# Shaping a nanobody against ribosomal protein eL18

The target is large ribosomal subunit protein eL18 from Candidatus Marsarchaeota group 2.

Target sequence: MRRTGPTNIWLRLLASRLIKYSNIYKCKVWRRIATDLLKPSRQRVAVNLSLIERSTAGGLTVIVPGSVLGSGQLSKPVKIAAYRFSATAKRKIIEAGGQALTLDELLEQNPKGKGVIILR

Starting nanobody, numbered sequentially along its chain: EVQLVESGGGLVQPGRSLTLSCAASGFTSKNDPSGWYRQAPGKQRELVAAIYVDVTYYADSVKGRFTISRDNAKNSIYLQMNSLRPEDTALYYCARNRPVSYTWEDLVWGQGTQVTVSS

Predicted complex (target, then binder):
Amino acid sequence: MRRTGPTNIWLRLLASRLIKYSNIYKCKVWRRIATDLLKPSRQRVAVNLSLIERSTAGGLTVIVPGSVLGSGQLSKPVKIAAYRFSATAKRKIIEAGGQALTLDELLEQNPKGKGVIILR
Amino acid sequence: EVQLVESGGGLVQPGRSLTLSCAASGFTSKNDPSGWYRQAPGKQRELVAAIYVDVTYYADSVKGRFTISRDNAKNSIYLQMNSLRPEDTALYYCARNRPVSYTWEDLVWGQGTQVTVSS
Repeated sequence: MRRTGPTNIWLRLLASRLIKYSNIYKCKVWRRIATDLLKPSRQRVAVNLSLIERSTAGGLTVIVPGSVLGSGQLSKPVKIAAYRFSATAKRKIIEAGGQALTLDELLEQNPKGKGVIILR
Repeated sequence: EVQLVESGGGLVQPGRSLTLSCAASGFTSKNDPSGWYRQAPGKQRELVAAIYVDVTYYADSVKGRFTISRDNAKNSIYLQMNSLRPEDTALYYCARNRPVSYTWEDLVWGQGTQVTVSS
């Protein structure tokens, strides 16, 4: 019996693009993110701002291959890319002077995946 | 606000080709996923083809026969339909996903264009 992936066609299109560009730019980061996104929905990551605050070293861009939730606070501006942001998370990121990006937007800005950390 | 207008439908014989167009007005972005759905009488609306920047999806029933494309300069997407069959008869809708709130559930729809494939 084959394991099933997500049923959301738009998520599958996003993952397909990440895989394509992982091959083009020879950057395994994007394939790793796509693999995480294609997991069954119960296995997809959800990361609160408190984990991001504890885990972020200066200058790194944070990638969450799943949802960013609004629990916790950010004391500094952080560039964060994710599949989803809760409304509370997005507001707090902007209020701290940071950026909330889609994964696609980050891919266009940083196709070679330099200076990123993946949080799960 | 984005408005979508489809054109290019009509009555054609089996085996012939049609090109559907969907022009968008208002704000658009190359990052907005777009697609074509169809609905035959008495059936549920089904996704036919989708495009997201430079990746595409096709339903199995149309793969190899239909091609979706996008022209950002004209704010338009197209569906080239070759080797048409009677079962392709449906009202075809253009749809555009606007991930404005980082949700992928907000679709904007056109009014539809009828394609009828009949002898």

All structures and effects on binding described here are computed, not measured.

## CDR1 and CDR2 against the helices

Q: Binder Ala50 only grazes target Leu13, while binder Tyr52, also in CDR2, rests on target Leu13, Leu14 and Asp104. What does Ala50Ile/Tyr52Phe do to binding?

A: Predicted binding is essentially unchanged, so the starting design remains the parent sequence. Ile50 reaches target Ile9, Trp10 and Leu13, and Phe52 adds target Arg17 to the old ring's partners. Extra contact evidently need not bring a gain.

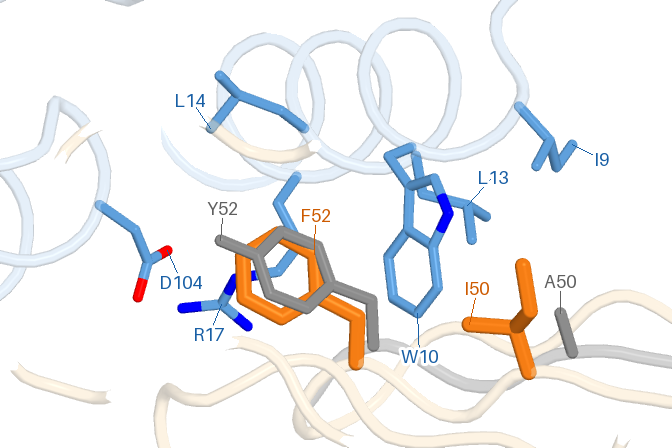
Ala50Ile/Tyr52Phe, with old side chains in gray, new ones in orange, and target residues including Ile9, Trp10 and Leu13 in blue. Each close-up shows one of several predicted models, with close polar atoms joined by dashes; the text follows the consensus of the predictions, so the two can differ.

Q: Binder Asn31, in CDR1, brushes target Asp104 and Glu108, and Tyr52 still lies on the target's leucine pair. Would ordering Asn31Phe/Tyr52Leu give me a better binder?

A: Yes, a far better one by prediction, and it becomes the parent sequence. Phe31 lies against target Asp104, Glu105 and Glu108, while Leu52 meets target Leu13, Leu14 and Arg17. Even acidic side chains have carbon stems that a ring can cover, which may help, though this trial cannot separate the two mutations.

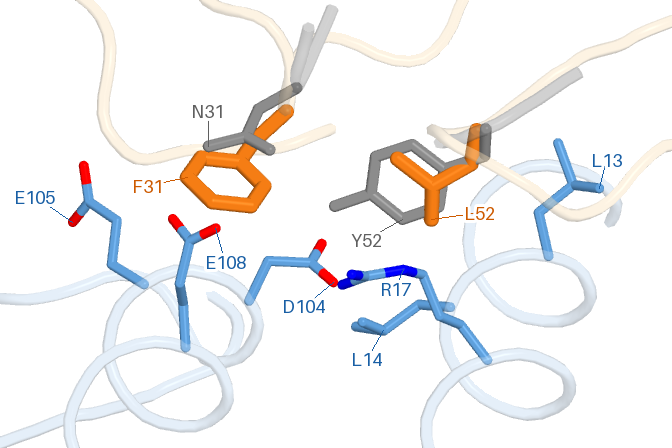
Asn31Phe/Tyr52Leu beside target Leu13, Leu14, Arg17, Asp104, Glu105 and Glu108.

Q: Binder Phe31 now covers that acidic patch, while binder Ile51 and Glu105 scarcely reach target Leu13 and Arg84, respectively. Does the nanobody bind better with Phe31Arg/Ile51Phe/Glu105Asp?

A: No, it is modelled to bind about the same, and the parent sequence stays. Arg31 forms salt bridges with target Asp104 and Glu108, and the other new residues make little or no contact. The bridges may be offset by repulsion from target Arg17 and by binder Lys30 losing its own bridge to target Glu108.

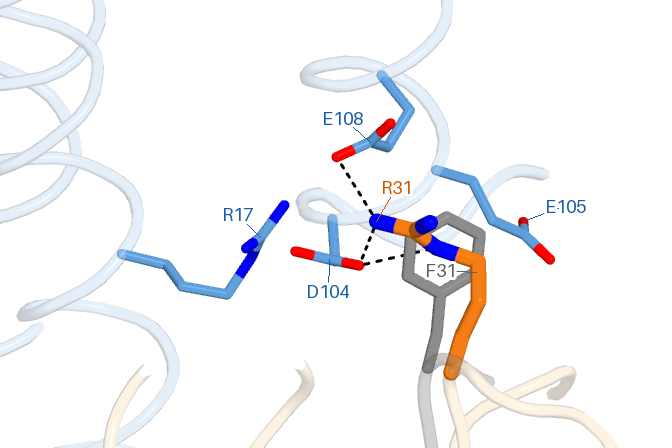
Phe31Arg among target Arg17, Asp104, Glu105 and Glu108.

## CDR3 near target Tyr83

Q: Binder Ser34, in CDR1, skims target Trp10, and binder Trp104, in CDR3, leans on target Tyr83. Is Ser34Met/Trp104Asp an upgrade over the parent sequence?

A: No, the prediction is a sideways move, and the pair is not kept. Met34 remains at the edge of target Trp10, and the binder's new Asp104 gives up the ring contact for a faint touch on target Arg84.

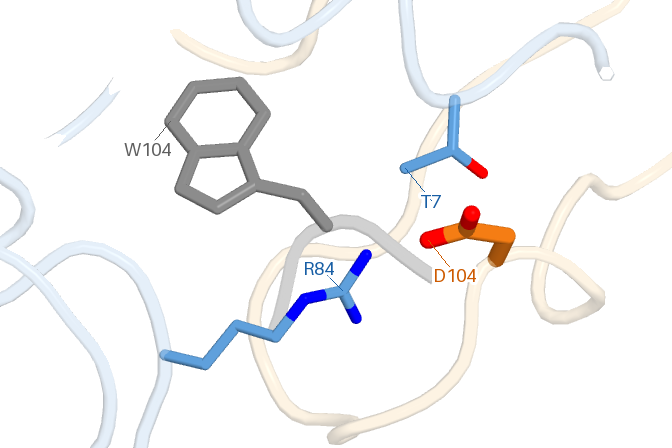
Trp104Asp near target Thr7 and Arg84, with the old binder laid onto the new pose.

Q: With binder Trp104 still against target Tyr83, would Trp104Asp alone count as affinity maturation?

A: Yes, computed affinity improves, and this becomes the parent sequence. The aspartate hardly touches target Trp10, but the pose shifts: binder Ala50 and Tyr102 settle on that tryptophan, and binder Val100 meets target Thr102. Removing the bulky ring may let its neighbors seat better. Ser34Met apparently cancels this benefit in the previous trial.

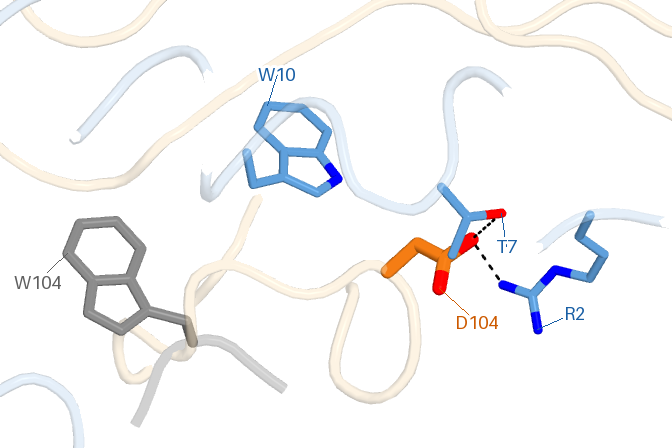
Trp104Asp near target Arg2, Thr7 and Trp10, with the old binder superposed on the new pose.

Q: Binder Tyr102 contacts target Trp10, Leu14 and Tyr83 and hydrogen-bonds to target Asp104. Binder Phe31 covers the acidic patch, and binder Asp104 grazes target Trp10. What consequence does Phe31Leu/Tyr102Arg/Asp104Leu have?

A: Predicted binding weakens, so the parent sequence stands. In a shifted pose, Leu31 keeps the patch and Leu104 reaches target Trp10 and Tyr83, but Arg102 rests only on target Thr102. Losing the tyrosine's packing and hydrogen bond is a plausible cause.

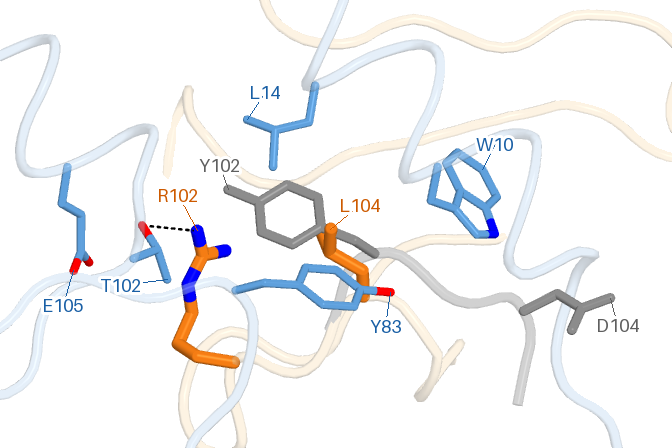
Tyr102Arg/Asp104Leu near target Trp10, Leu14, Tyr83 and Thr102, with the old binder overlaid on the new pose.

## Around target Arg17 and Trp10

Q: Binder Leu52 touches target Leu13, Leu14 and Asp104. Binder Asp54 forms salt bridges with target Arg17 and Lys20 and a hydrogen bond with Tyr21. Would ordering Leu52Ile/Asp54Asn get me a better binder?

A: No, a worse one is predicted, and it is set aside. Ile52 contacts target Leu13 and Arg17, while Asn54 manages only a hydrogen bond to that arginine. Asparagine resembles aspartate in shape but lacks its charge, so the lost bridges probably matter, although the isoleucine may contribute.

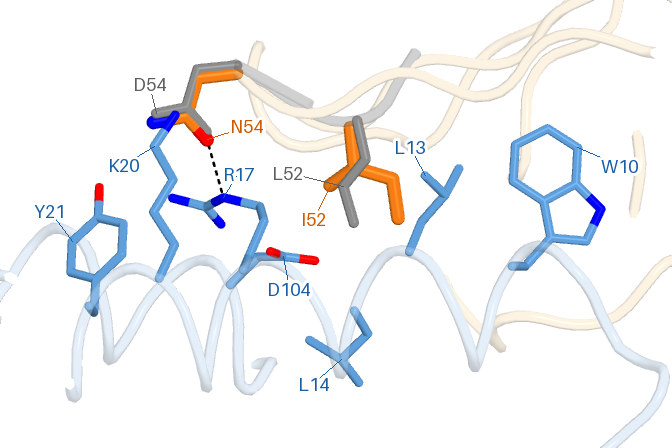
Leu52Ile/Asp54Asn facing target Leu13, Leu14, Arg17, Lys20 and Tyr21.

Q: Binder Pro33, in CDR1, sits against target Trp10. Does the nanobody bind better with Pro33Ala?

A: No, computed binding is about the same, and proline stays. Alanine still meets the tryptophan, and as the pose shifts binder Asn97 gains that contact while Tyr102 loses it. The proline ring itself seems dispensable.

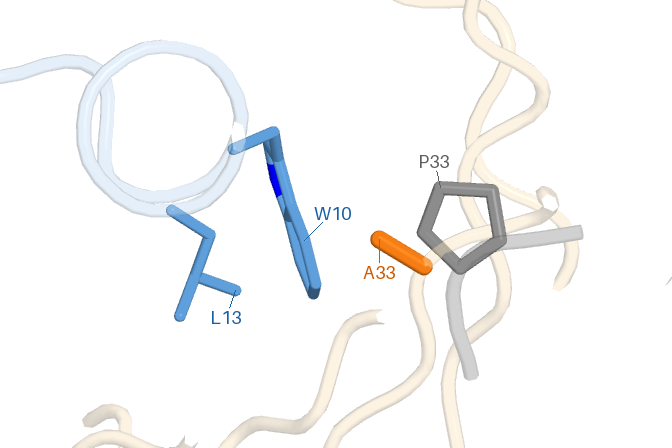
Pro33Ala next to target Trp10 and Leu13.

## Across the three binding loops

Q: Binder Leu52 lies on the target's leucine pair, Tyr102 spans target Trp10, Leu14 and Tyr83, and binder Asp104 brushes the tryptophan. Is Leu52Phe/Tyr102Asn/Asp104Tyr an upgrade?

A: No, it is a large predicted downgrade and is dropped. Phe52 keeps the leucine's partners, and Asn102 makes a backbone hydrogen bond with target Phe85. Tyr104 takes over target Leu14, Tyr83 and Asp104, but not Trp10. The new contacts look ample and do not readily explain the loss, though a tyrosine moved along the loop may be a poor substitute.

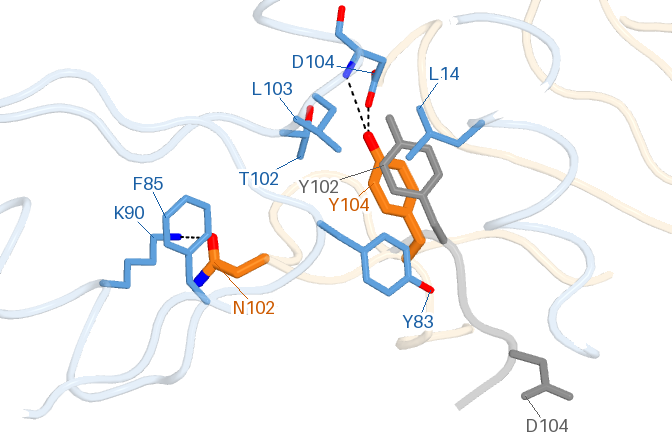
Tyr102Asn/Asp104Tyr near target Leu14, Tyr83, Phe85 and Asp104, with the old binder laid onto the new pose.

Q: Binder Val53 and Val55 lean on target Arg17, the latter also on Leu13, and binder Ser101 skims target Tyr83. Would Val53Glu/Val55Glu/Ser101Met mature affinity?

A: No, modelled affinity erodes sharply, and the parent sequence stays. Both glutamates touch target Arg17 without forming salt bridges, Glu55 hydrogen-bonds to target Ser16, and Met101 meets target Ser86 in a shifted pose. Crowding unpaired acids around binder Asp54 may be costly, even opposite a basic surface.

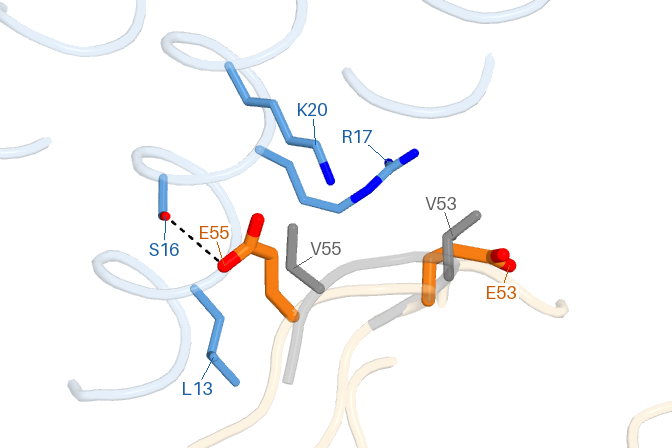
Val53Glu/Val55Glu beside target Leu13, Ser16, Arg17 and Lys20.

Q: Binder Phe31 covers the acidic patch, Gly35 just reaches target Trp10, and Tyr102 lies among target Trp10, Leu14 and Tyr83. How does Phe31Met/Gly35Val/Tyr102Arg affect binding?

A: Binding is expected to weaken, so none is kept. The pose moves, Met31 retains target Asp104 and Glu108, and Val35 presses on target Trp10. Arg102 is left almost without contact, which again suggests that the missing tyrosine is the problem.

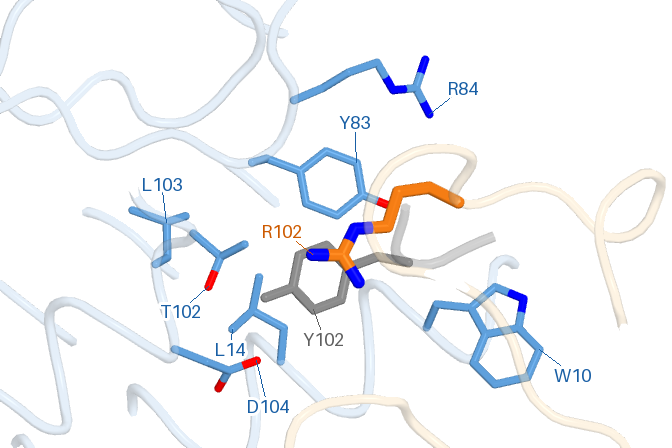
Tyr102Arg with target Trp10, Leu14, Tyr83, Arg84 and Thr102.

Q: Binder Phe31 touches target Asp104, Glu105 and Glu108, and Val53 touches target Arg17. Would ordering Phe31Lys/Val53Trp give me something better?

A: No, the predicted binder is worse and is not carried forward. Lys31 forms a salt bridge with target Glu105 but leaves the rest of the patch, while Trp53 stretches from target Arg17 to Asp104 and Glu108. Arginine at 31 is tolerated in an earlier trial, so narrower coverage or the tryptophan's bulk seems a likelier cause than charge alone.

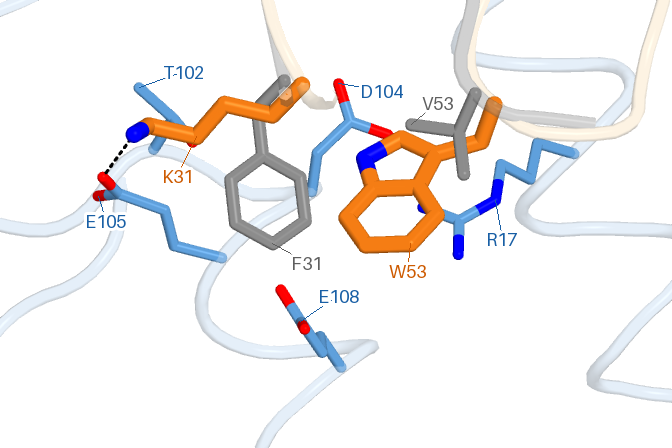
Phe31Lys/Val53Trp against target Arg17, Asp104, Glu105 and Glu108.

Q: Binder Asp54 pairs with target Arg17 and Lys20, Tyr57 rests on target Ile9, and Val100 on target Thr102. Does the nanobody bind better with Asp54Ile/Tyr57Val/Val100Ile?

A: No, it is computed to bind worse, leaving the parent sequence in place. Val57 contacts target Ile9 and Leu13, and Ile100 makes only glancing contacts. Ile54 lies on target Lys20 and Tyr21 but cannot form salt bridges. As with asparagine, the missing charge is a likely cause.

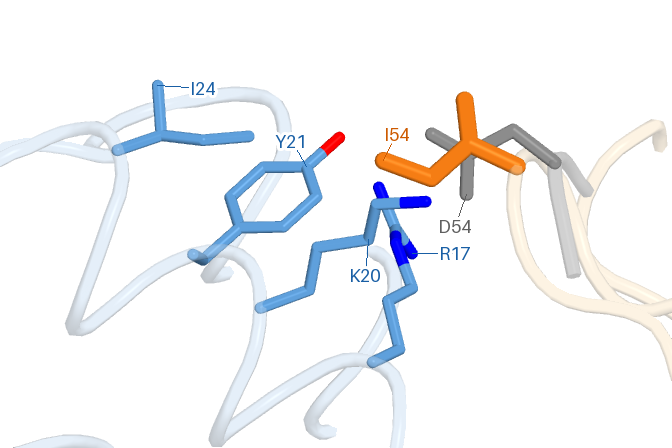
Asp54Ile opposite target Arg17, Lys20, Tyr21 and Ile24.

## CDR3 and CDR2 side chains

Q: Binder Asp104 has only slight contact with target Trp10. Is Asp104Glu an upgrade?

A: No, it is modelled as a sideways move, and aspartate stays. Glutamate is just as peripheral, although binder framework residues Tyr37 and Leu47 gain contacts with the tryptophan. Either acid appears to suit this position.

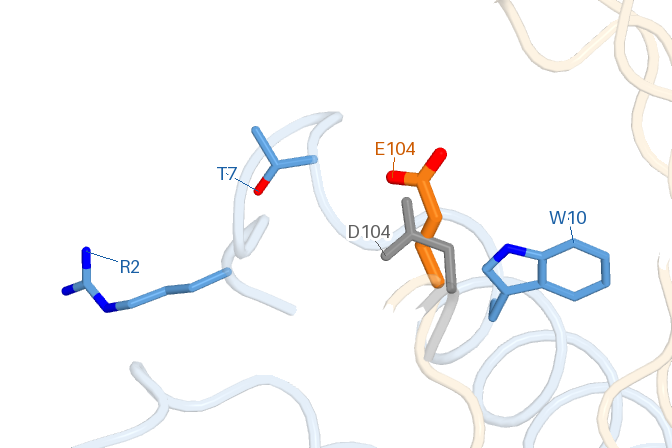
Asp104Glu near target Arg2, Thr7 and Trp10.

Q: Binder Val53 rests on target Arg17, while Tyr102 touches target Trp10, Leu14 and Tyr83 and hydrogen-bonds to target Asp104. Would Val53Trp/Tyr102Leu be affinity-maturing?

A: No, predicted affinity falls steeply, and the pair is discarded. Trp53 stays on the arginine, but Leu102 offers only a backbone hydrogen bond to target Arg84. Being hydrophobic may not be enough to replace the tyrosine, though Trp53, present in another losing variant, could share the blame.

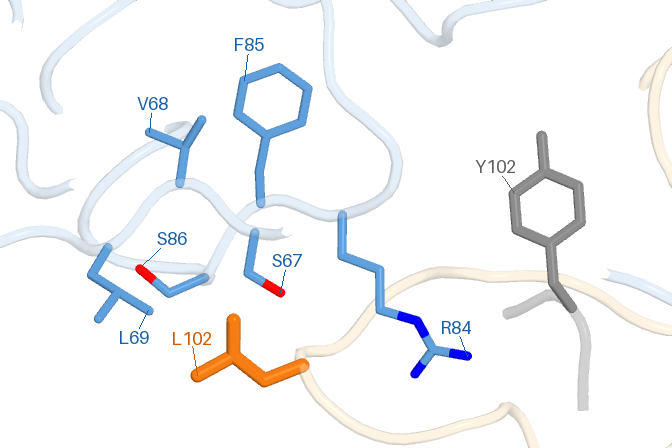
Tyr102Leu near target Arg84, Phe85 and Ser86, with the old binder superposed on the new pose.

Q: Binder Leu52 contacts target Leu13, Leu14 and Asp104, Tyr57 contacts target Ile9, and Val100 contacts target Thr102. What consequence does Leu52Val/Tyr57His/Val100Gly have for binding?

A: Predicted binding strengthens, and all three are kept. Val52 holds only target Leu13, His57 spans target Ile9 and Leu13, and Gly100 makes little contact. Binder Tyr102 gains a backbone hydrogen bond to target Tyr83. Smaller residues may let the loops settle more comfortably, but no single mutation can be credited.

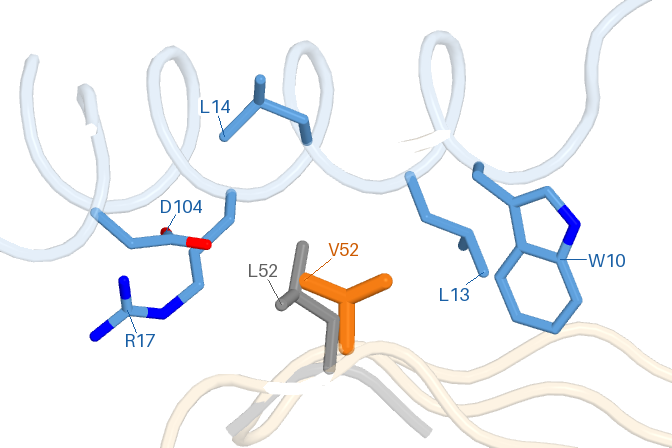
Leu52Val among target Trp10, Leu13, Leu14, Arg17 and Asp104.

## What the target asks of a binder

The best design overall carries Asn31Phe/Tyr52Val/Tyr57His/Val100Gly/Trp104Asp. It is predicted to bind far better than the start, with a confidently modelled interface.

Its sequence: EVQLVESGGGLVQPGRSLTLSCAASGFTSKFDPSGWYRQAPGKQRELVAAIVVDVTHYADSVKGRFTISRDNAKNSIYLQMNSLRPEDTALYYCARNRPGSYTDEDLVWGQGTQVTVSS

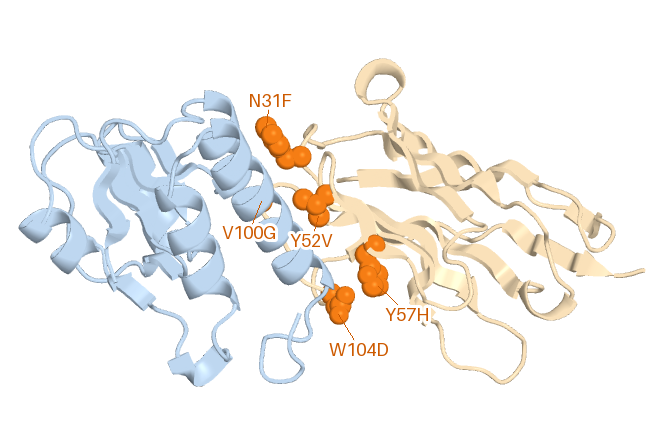
The final complex, with the target pale blue, the binder pale orange and side chains that differ from the start as orange spheres.

The predictions favor tyrosine at binder position 102, where it packs among target Trp10, Leu14 and Tyr83 and hydrogen-bonds to target Asp104. They also favor aspartate at 54, facing target Arg17, Lys20 and Tyr21. Every variant replacing either fares worse, though always alongside other mutations. At binder position 31, phenylalanine suits the target's acidic patch, and arginine appears tolerable.

Around these anchors, the models prefer modest binder side chains: valine or leucine at 52, valines at 53 and 55, and an acid in place of tryptophan at 104. Histidine at 57 and glycine at 100 work in combination with Val52. Target Trp10 is already surrounded by binder Pro33, Tyr37, Ala50 and Leu107, and variants adding bulk there show no gain. The predictions argue against extra acids beside binder Asp54, tryptophan at 53, and assuming that more contacts mean tighter binding.